Designing a minibinder against an ABM domain-containing protein

The target is an ABM domain-containing protein from Bacteroidota, possibly a single domain of it.

Target sequence: MSNIQVTAKFKIHPGKEEAFKELAQACMASVKEKDTGTLQYDWYFSQDGSECRVRETYTNSNAVLAHVTNLGPLFGQVLELSEFTPEIYGDASDALVGVVEAFSPEVFAQYQGL

Starting binder sequence: QTLLEKLETLEASLERIAEEGTDPEQLKATFIFIAVFLAIFAAKAGQGDLYSKFVKLYNKMKSNDDDDDFDDFYEKFDELKELLKEFIKKERER

Folding the sequences together gives this model.
């Protein structure tokens, strides 16, 4: 099965940028401690710090689900400070697509790659 | 998309995934995932009692992650379904 890539897009609520960065550190620590199927988890901020993109690579769809369950309430804290929109790339399972539908995801199947 | 629409989407997805003969480990991961989203939605909606119940259920499911006894897990799944129905009802009455 091919890898799944996710870009998590966050628009950070005004005045919440420093709190959001503290939560980002906690999320990275959680991945390091708990995730086994997360191959990439890189955090990027816009020049003015108002937006964040997380570039994520997972071994499969189940690893995406496991990542969110490992974050647990921490993911909820991130979403209190921001507006979240996921982009999902790859052959995402029906289960993964079904559960993220509530966030109006953009889902793209792979055409070709190197 | 309104909160009610999101909750109804999750309910439909939960039922479809349970019916399709999904691999038991993937099914377990999916239910735990849904509990996280429901806790988030309850917090955003100001539903403190539901939030506490979803978090408690998440913790119970997560602590049993290494347990091969899926009968106990299905009891928690039924609880998740009932809490989701309660949440939908409260949101419709808003």
């Amino acid at each position: 099965m091919s890898n799944i890539q996710v870009t998590a897009k966050f628009k950070i609520h005004p005045g919440k940028e420093e709190a959001f960065k503290e939560l980002a550190q906690a999320c990275m620590a959680s991945v390091k401690e708990k995730d086994t199927g997360t191959l990439q988890y890189d955090w990027y901020f816009s020049q003015d710090g108002s937006e964040c993109r997380v570039r994520e690579t997972y071994t499969n769809s189940n690893a995406v689900l496991a990542h969110v369950t490992n974050l647990g309430p921490l993911f909820g804290q991130v979403l209190e400070l921001s507006e979240f929109t996921p982009e999902i790339y790859g052959d995402a399972s029906d289960a993964l697509v079904g559960v993220v539908e509530a966030f109006s995801p953009e889902v793209f199947a792979q055409y070709q790659g190197l | 998309q309104t909160l009610l629409e999101k909750l109804e989407t999750l309910e439909a997805s939960l039922e479809r995934i349970a019916e399709e003969g999904t691999d038991p480990e993937q099914l377990k991961a999916t239910f735990i995932f849904i509990a996280v989203f429901l806790a988030i939605f309850a917090a955003k909606a100001g539903q403190g009692d539901l939030y506490s119940k979803f978090v408690k259920l998440y913790n119970k499911m997560k602590s049993n992650d290494d347990d091969d006894d899926f009968d106990d897990f299905y009891e928690k799944f039924d609880e998740l379904k009932e809490l989701l129905k309660e949440f939908i009802k409260k949101e419709r009455e808003r």

All structures here are computer models, and all effects on binding are predicted by scoring them, not measured.

The first design combines K6M in binder helix 1 with F33A in helix 2, and the pair is predicted to strengthen binding. Met6 rests against target Ala102, as the lysine did. Phe33 reached target Leu65, Val68, Val99 and Val100, whereas Ala33 touches only Val68. Meanwhile, binder Phe37 gains contact with target Val68 and Val99, and binder Ser13 gains a hydrogen bond to target Glu101. Removing one bulky ring may let its neighbour settle into the hydrophobic surface, but neither mutation can be credited alone. Both are carried forward in the incumbent, the best design so far.

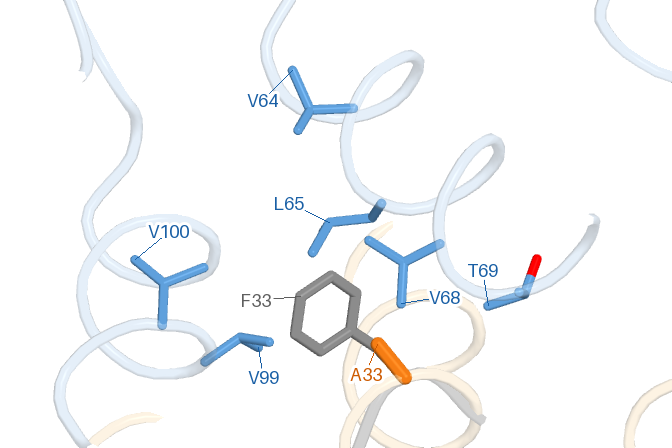
F33A is shown with the old side chain in gray, the new one in orange, and target residues including Leu65, Val68 and Val99 in blue. Dashes in these pictures mark polar contacts in a single prediction; the discussion ignores those that don't recur across predictions.

Q47E, in a binder loop, leaves predicted affinity about the same. Neither glutamine nor glutamate keeps up a contact with the target, so the added charge probably has little to act on. The incumbent stays.

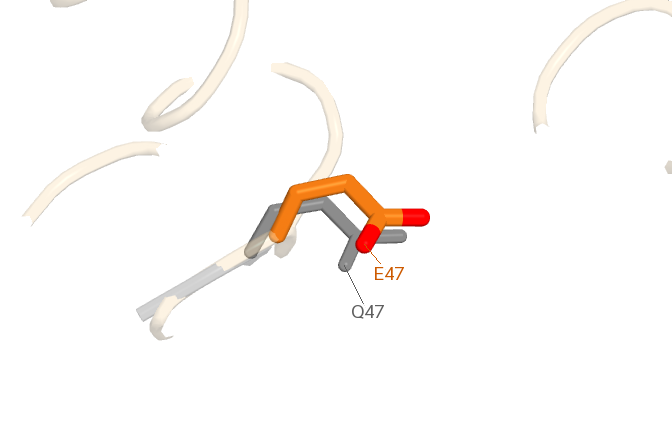
Q47E is shown with no target residue near enough to be drawn.

With A33E in helix 2, predicted affinity falls sharply. Ala33 lay against target Val68, but the mutant cannot be placed reliably on the target, so its contacts are unknown. A likely cause is the cost of stripping water from a carboxylate to bury it among hydrophobic side chains. Alanine is retained.

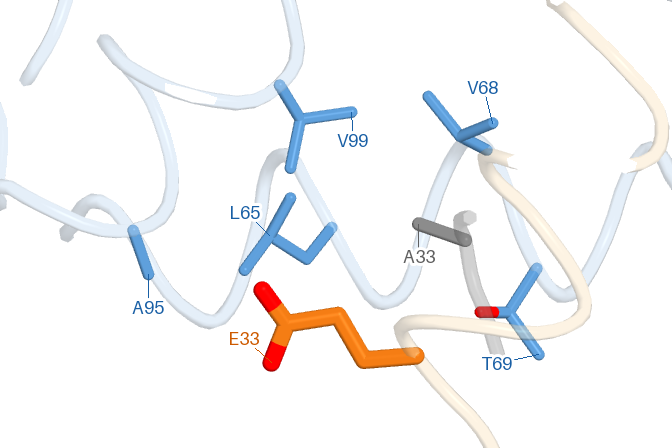
A33E is shown with target Leu65, Val68, Thr69, Ala95 and Val99.

The next design pairs T30S with A33F, both in helix 2, and comes out far behind in the prediction. In the incumbent, Thr30 touches target Val99 and Ala33 touches target Val68; the mutant gives no dependable model of the complex. Serine gives up a methyl group, while phenylalanine restores a ring that may crowd the interface. The starting binder did accommodate Phe33, and the effects of the two mutations cannot be separated. Neither is kept.

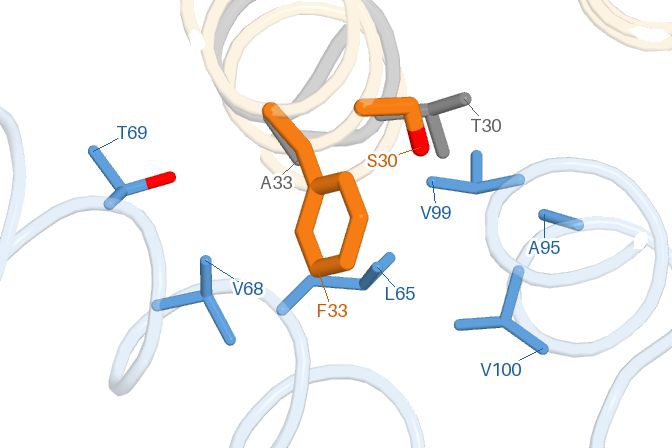
T30S and A33F appear with target residues including Leu65, Val68, Ala95 and Val99.

E20D, in helix 1, is about level with the incumbent by the score. Binder Glu20 sits near the like charge of target Asp94, and Asp20 does too. Shortening the side chain leaves that pairing in place, and the mutation is not adopted.

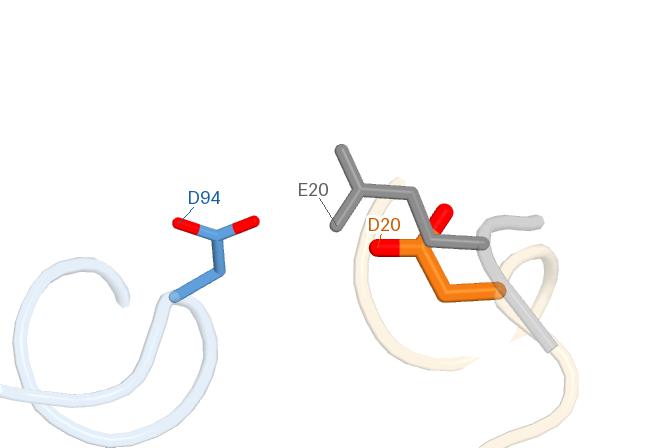
E20D is shown beside target Asp94.

F37A, in helix 2, is predicted to weaken binding greatly. The binder's Phe37 ring lay among target Val68, Phe75, Val99 and Phe103, and with alanine the binding arrangement becomes uncertain. The ring appears to be an anchor, bridging hydrophobic residues from separate stretches of the target chain across a space that a methyl group cannot fill. Phe37 stays.

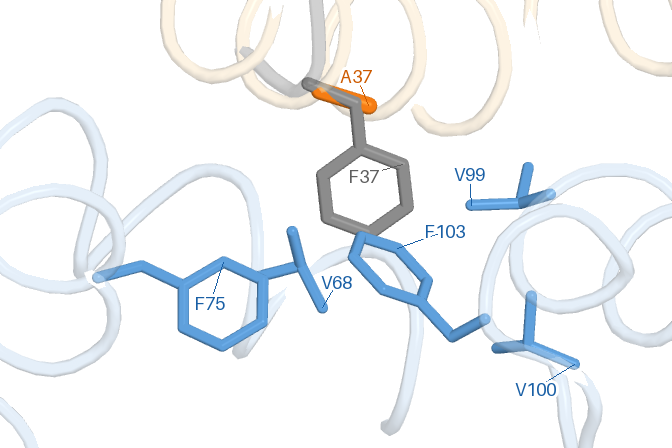
F37A is shown among target Val68, Phe75, Val99, Val100 and Phe103.

S13Y, in helix 1, brings a predicted loss. Ser13 fitted against target Gly98 and hydrogen bonded to its backbone and to target Glu101. Tyr13 touches target Ala95 and Gly98 and bonds instead to the backbone of Asp94 and Ala95. Elsewhere, binder Arg16 loses its salt bridge to target Glu101, and binder Ile17 and Ala33 lose contact with target Ala95 and Val68, respectively. The large ring probably makes its own contacts at the expense of the surrounding fit, and the incumbent keeps serine.

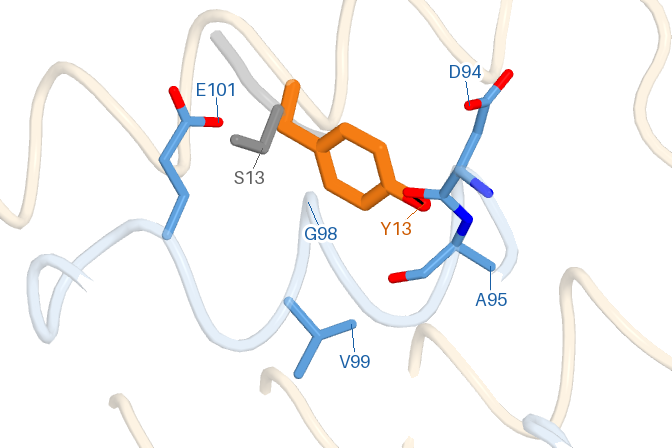
S13Y appears with target Asp94, Ala95, Gly98, Val99 and Glu101.

The design carrying F41V, in helix 2, is inferior by the score. Phe41 reached target Ala102 and Phe103, while Val41 makes no lasting contact. Valine is still hydrophobic, but it seems too short to span the gap. Phenylalanine is retained.

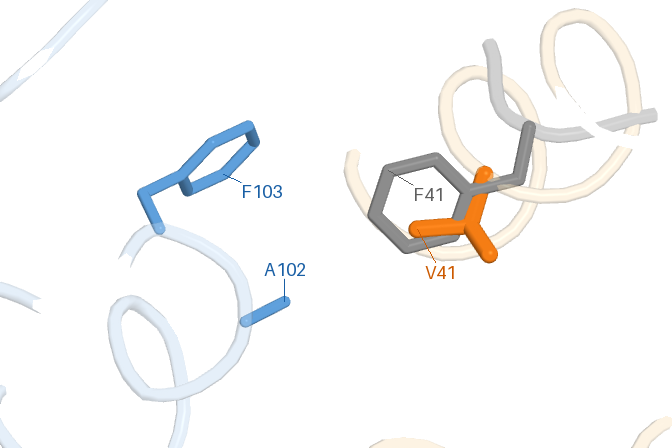
F41V is shown with target Ala102 and Phe103.

E20K reverses a charge in helix 1, and predicted affinity hardly moves. The like-charge pairing with target Asp94 becomes a salt bridge, which looks attractive but earns no clear benefit. Water may screen the charges here, which would explain why glutamate, aspartate and lysine all fare alike. The incumbent is unchanged.

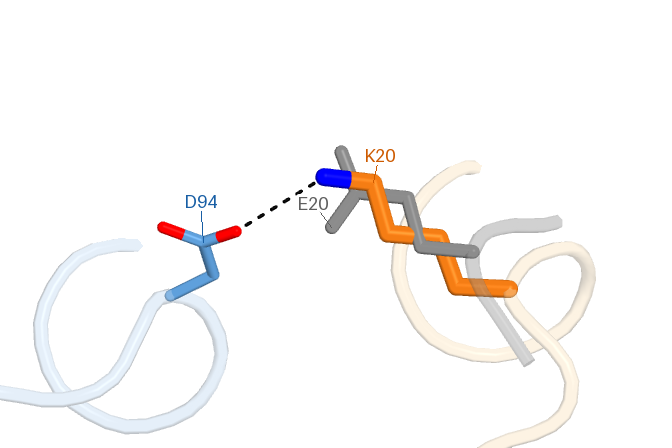
E20K is shown beside target Asp94.

L10K, also in helix 1, makes no appreciable difference to predicted binding. Leu10 only grazed target Gly98 and Val99, whereas Lys10 hydrogen bonds to the Gly98 backbone and forms a salt bridge with target Glu101. Binder Phe37 also gains contact with target Val100. However, binder Gln1 and Ser13 lose their hydrogen bonds to target Ser104 and Gly98, respectively, and binder Thr9 parts from Glu101. The new interactions seem to replace old ones without adding to them, and Leu10 stays.

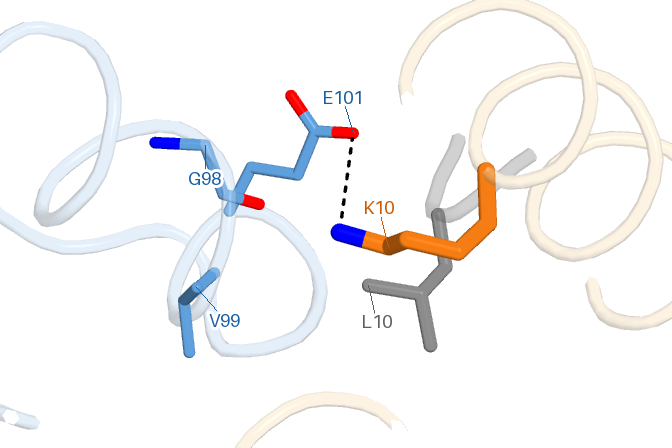
L10K appears with target Gly98, Val99 and Glu101.

Predicted affinity falls with Y58L, in helix 3. Tyr58 hydrogen bonded to the backbone of target Thr69 and lay over target Gly72 and Pro73. Leu58 has no persistent contact, binder Ile40 loses touch with target Leu79, and binder Lys62 loses its hydrogen bond to target Asn70. Tyrosine plausibly suits this spot because its flat ring covers the glycine and proline while its hydroxyl reaches the backbone. Leucine has neither feature and is not kept.

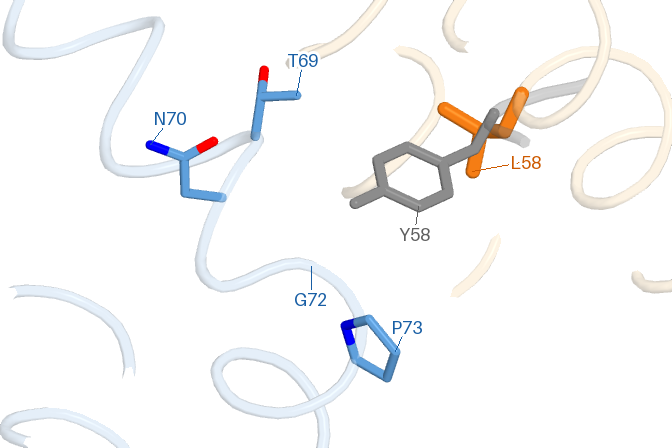
Y58L is shown with target Thr69, Asn70, Gly72 and Pro73.

T9I, in helix 1, roughly ties with the incumbent in the prediction. Isoleucine preserves threonine's contact with target Glu101 and extends to target Ala102. The extra nonpolar contact is apparently too modest to matter, so Thr9 remains.

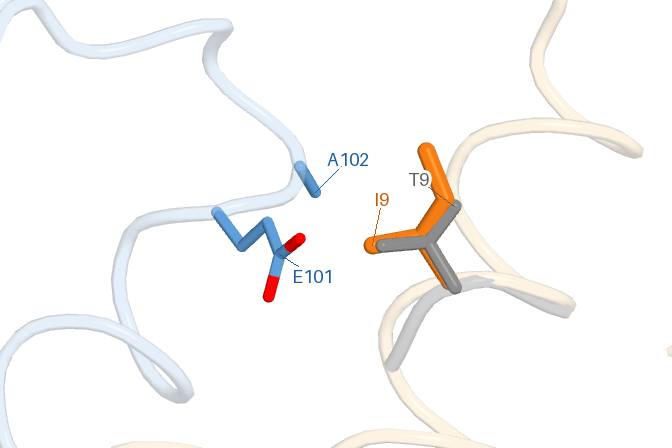
T9I is shown beside target Glu101 and Ala102.

Q26E, in helix 2, yields a predicted gain. In the incumbent, Gln26 touched target Asn62 and Ala95. Glu26 stays against Ala95 and hydrogen bonds to target Ser93, although binder Arg16 loses its salt bridge to target Glu101. A carboxylate is a good acceptor for a serine hydroxyl, which may explain the result. Glutamine also reached Ser93 in the starting model, so the quality of the bond may matter more than its presence. This design becomes the incumbent.

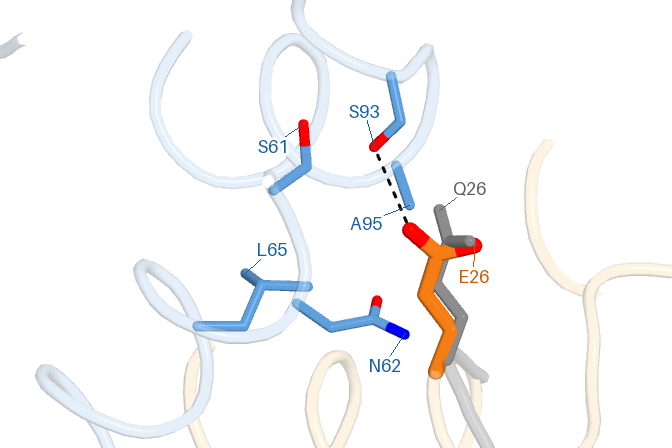
Q26E appears with target Ser61, Asn62, Leu65, Ser93 and Ala95.

S13E, in helix 1, comes out behind in the prediction. Glu13 still touches target Gly98, but serine's hydrogen bonds to the Gly98 backbone and to target Glu101 are gone. New contacts from binder Arg16 to target Asp94 and from binder Val36 to target Val68 do not make up the difference. Glutamate probably suffers from being larger, unable to donate a hydrogen bond, and negative near an acidic target residue. Serine is retained.

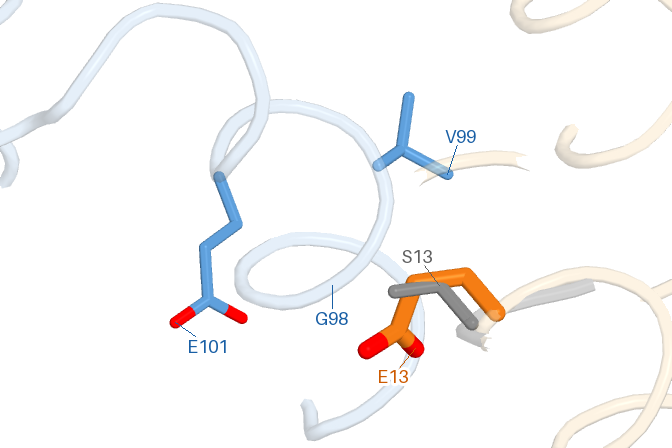
S13E is shown with target Gly98, Val99 and Glu101.

The design with Q1K, at the binder's N-terminus, is superior by the score. Gln1 hydrogen bonded to target Ser104, while Lys1 lies against target Ala102. Lysine's long hydrocarbon stem can cover a small nonpolar residue, and its charge may complement nearby target Glu101, though the contacts alone do not settle the reason. Q1K joins the incumbent.

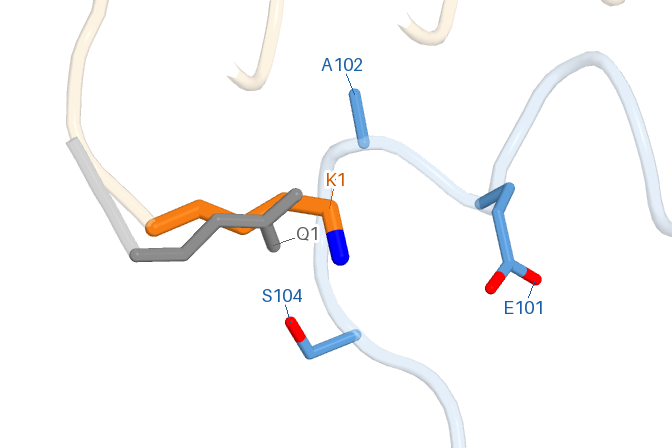
Q1K appears with target Glu101, Ala102 and Ser104.

S13E is now made in the incumbent carrying Lys1, and it is predicted to weaken binding here too. Glu13 again touches target Gly98 without serine's hydrogen bond to that backbone. Binder Lys1 gains a salt bridge to target Glu101, binder Leu10 meets target Val99, and binder Arg16 bonds to the backbone of target Asp94, yet these do not compensate. Since L10K lost the same serine bond without a net penalty, while both tyrosine and glutamate fare poorly at position 13, small size may matter alongside hydrogen bonding. Ser13 stays.

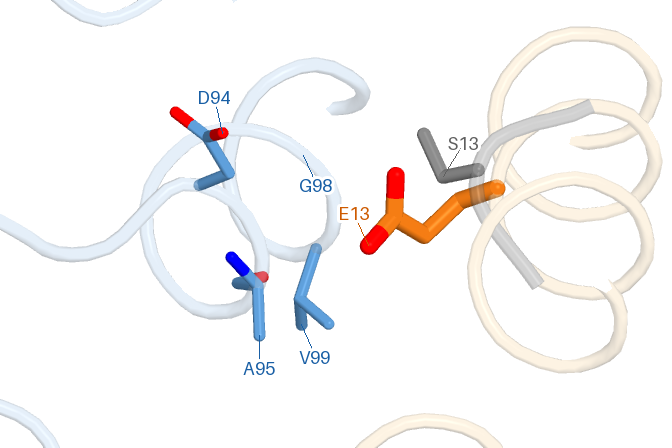
S13E is shown with target Asp94, Ala95, Gly98 and Val99.

With I40Y in helix 2, predicted affinity rises. Ile40 touched target Phe75, Gly76 and Leu79. Tyr40 gives up Phe75, keeps Gly76 and Leu79, and extends to target Glu80. Glycine leaves an open patch on a helix, and the ring probably covers it well while bringing its polar tip toward the glutamate. The mutation is carried forward.

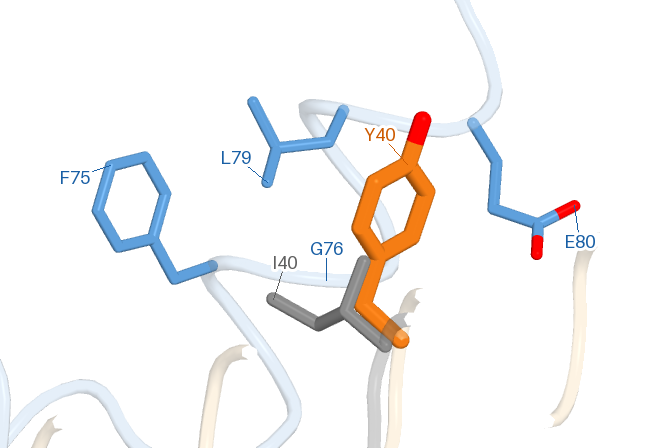
I40Y appears with target Phe75, Gly76, Leu79 and Glu80.

V36T, in helix 2, produces a large predicted loss. Threonine contacts target Gly72 just as valine did. Binder Tyr40 gains a hydrogen bond to the backbone of target Leu79, while the incumbent's bonds from binder Lys1 to target Ser104 and from binder Lys62 to target Thr69 disappear. These shifts do not readily explain so large an effect. One possibility is that replacing a methyl with a hydroxyl buries a polar group without a partner. Valine is retained.

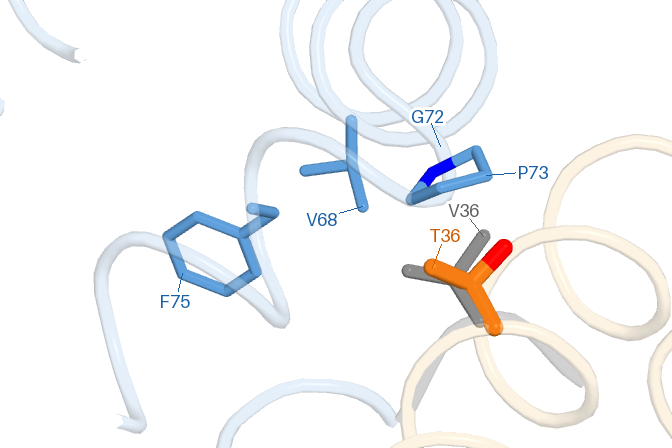
V36T is shown with target Val68, Gly72, Pro73 and Phe75.

The best design overall carries Q1K, K6M, Q26E, F33A and I40Y. It comes out far ahead of the starting binder in the prediction, and its interface is modelled with confidence.

Final binder sequence: KTLLEMLETLEASLERIAEEGTDPEELKATFIAIAVFLAYFAAKAGQGDLYSKFVKLYNKMKSNDDDDDFDDFYEKFDELKELLKEFIKKERER

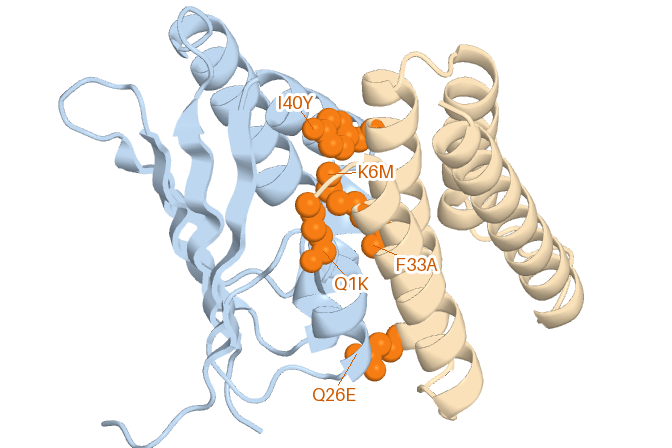
The whole final complex is shown with the target in pale blue, the binder in pale orange, and the side chains that differ from the start as orange spheres.

Against this target, the predictions favor a closely fitted hydrophobic face on binder helix 2. They call for a large ring at Phe37 against target Val68, Phe75, Val99 and Phe103, the reach of binder Phe41 toward Phe103, and a nonpolar binder Val36 over target Gly72. Tyrosine is preferred to isoleucine at binder position 40, along target Gly76, Leu79 and Glu80. Alanine is favored at binder position 33, though its advantage over phenylalanine is seen only alongside other mutations, and the contribution of binder Met6 is likewise not isolated.

Around that face, the predictions favor a small hydrogen bond donor, binder Ser13, at target Gly98, an acceptor, binder Glu26, at target Ser93, and the ring and hydroxyl of binder Tyr58 at target Thr69, Gly72 and Pro73. They also prefer lysine to glutamine at the binder's N-terminus, and are largely indifferent to the changes tried at binder positions 9, 10, 20 and 47. The changes they disfavor are shrinking the binder's aromatic residues at 37, 41 and 58, putting a negative charge at 33 or a hydroxyl at 36, and replacing Ser13 with a bulky or acidic side chain.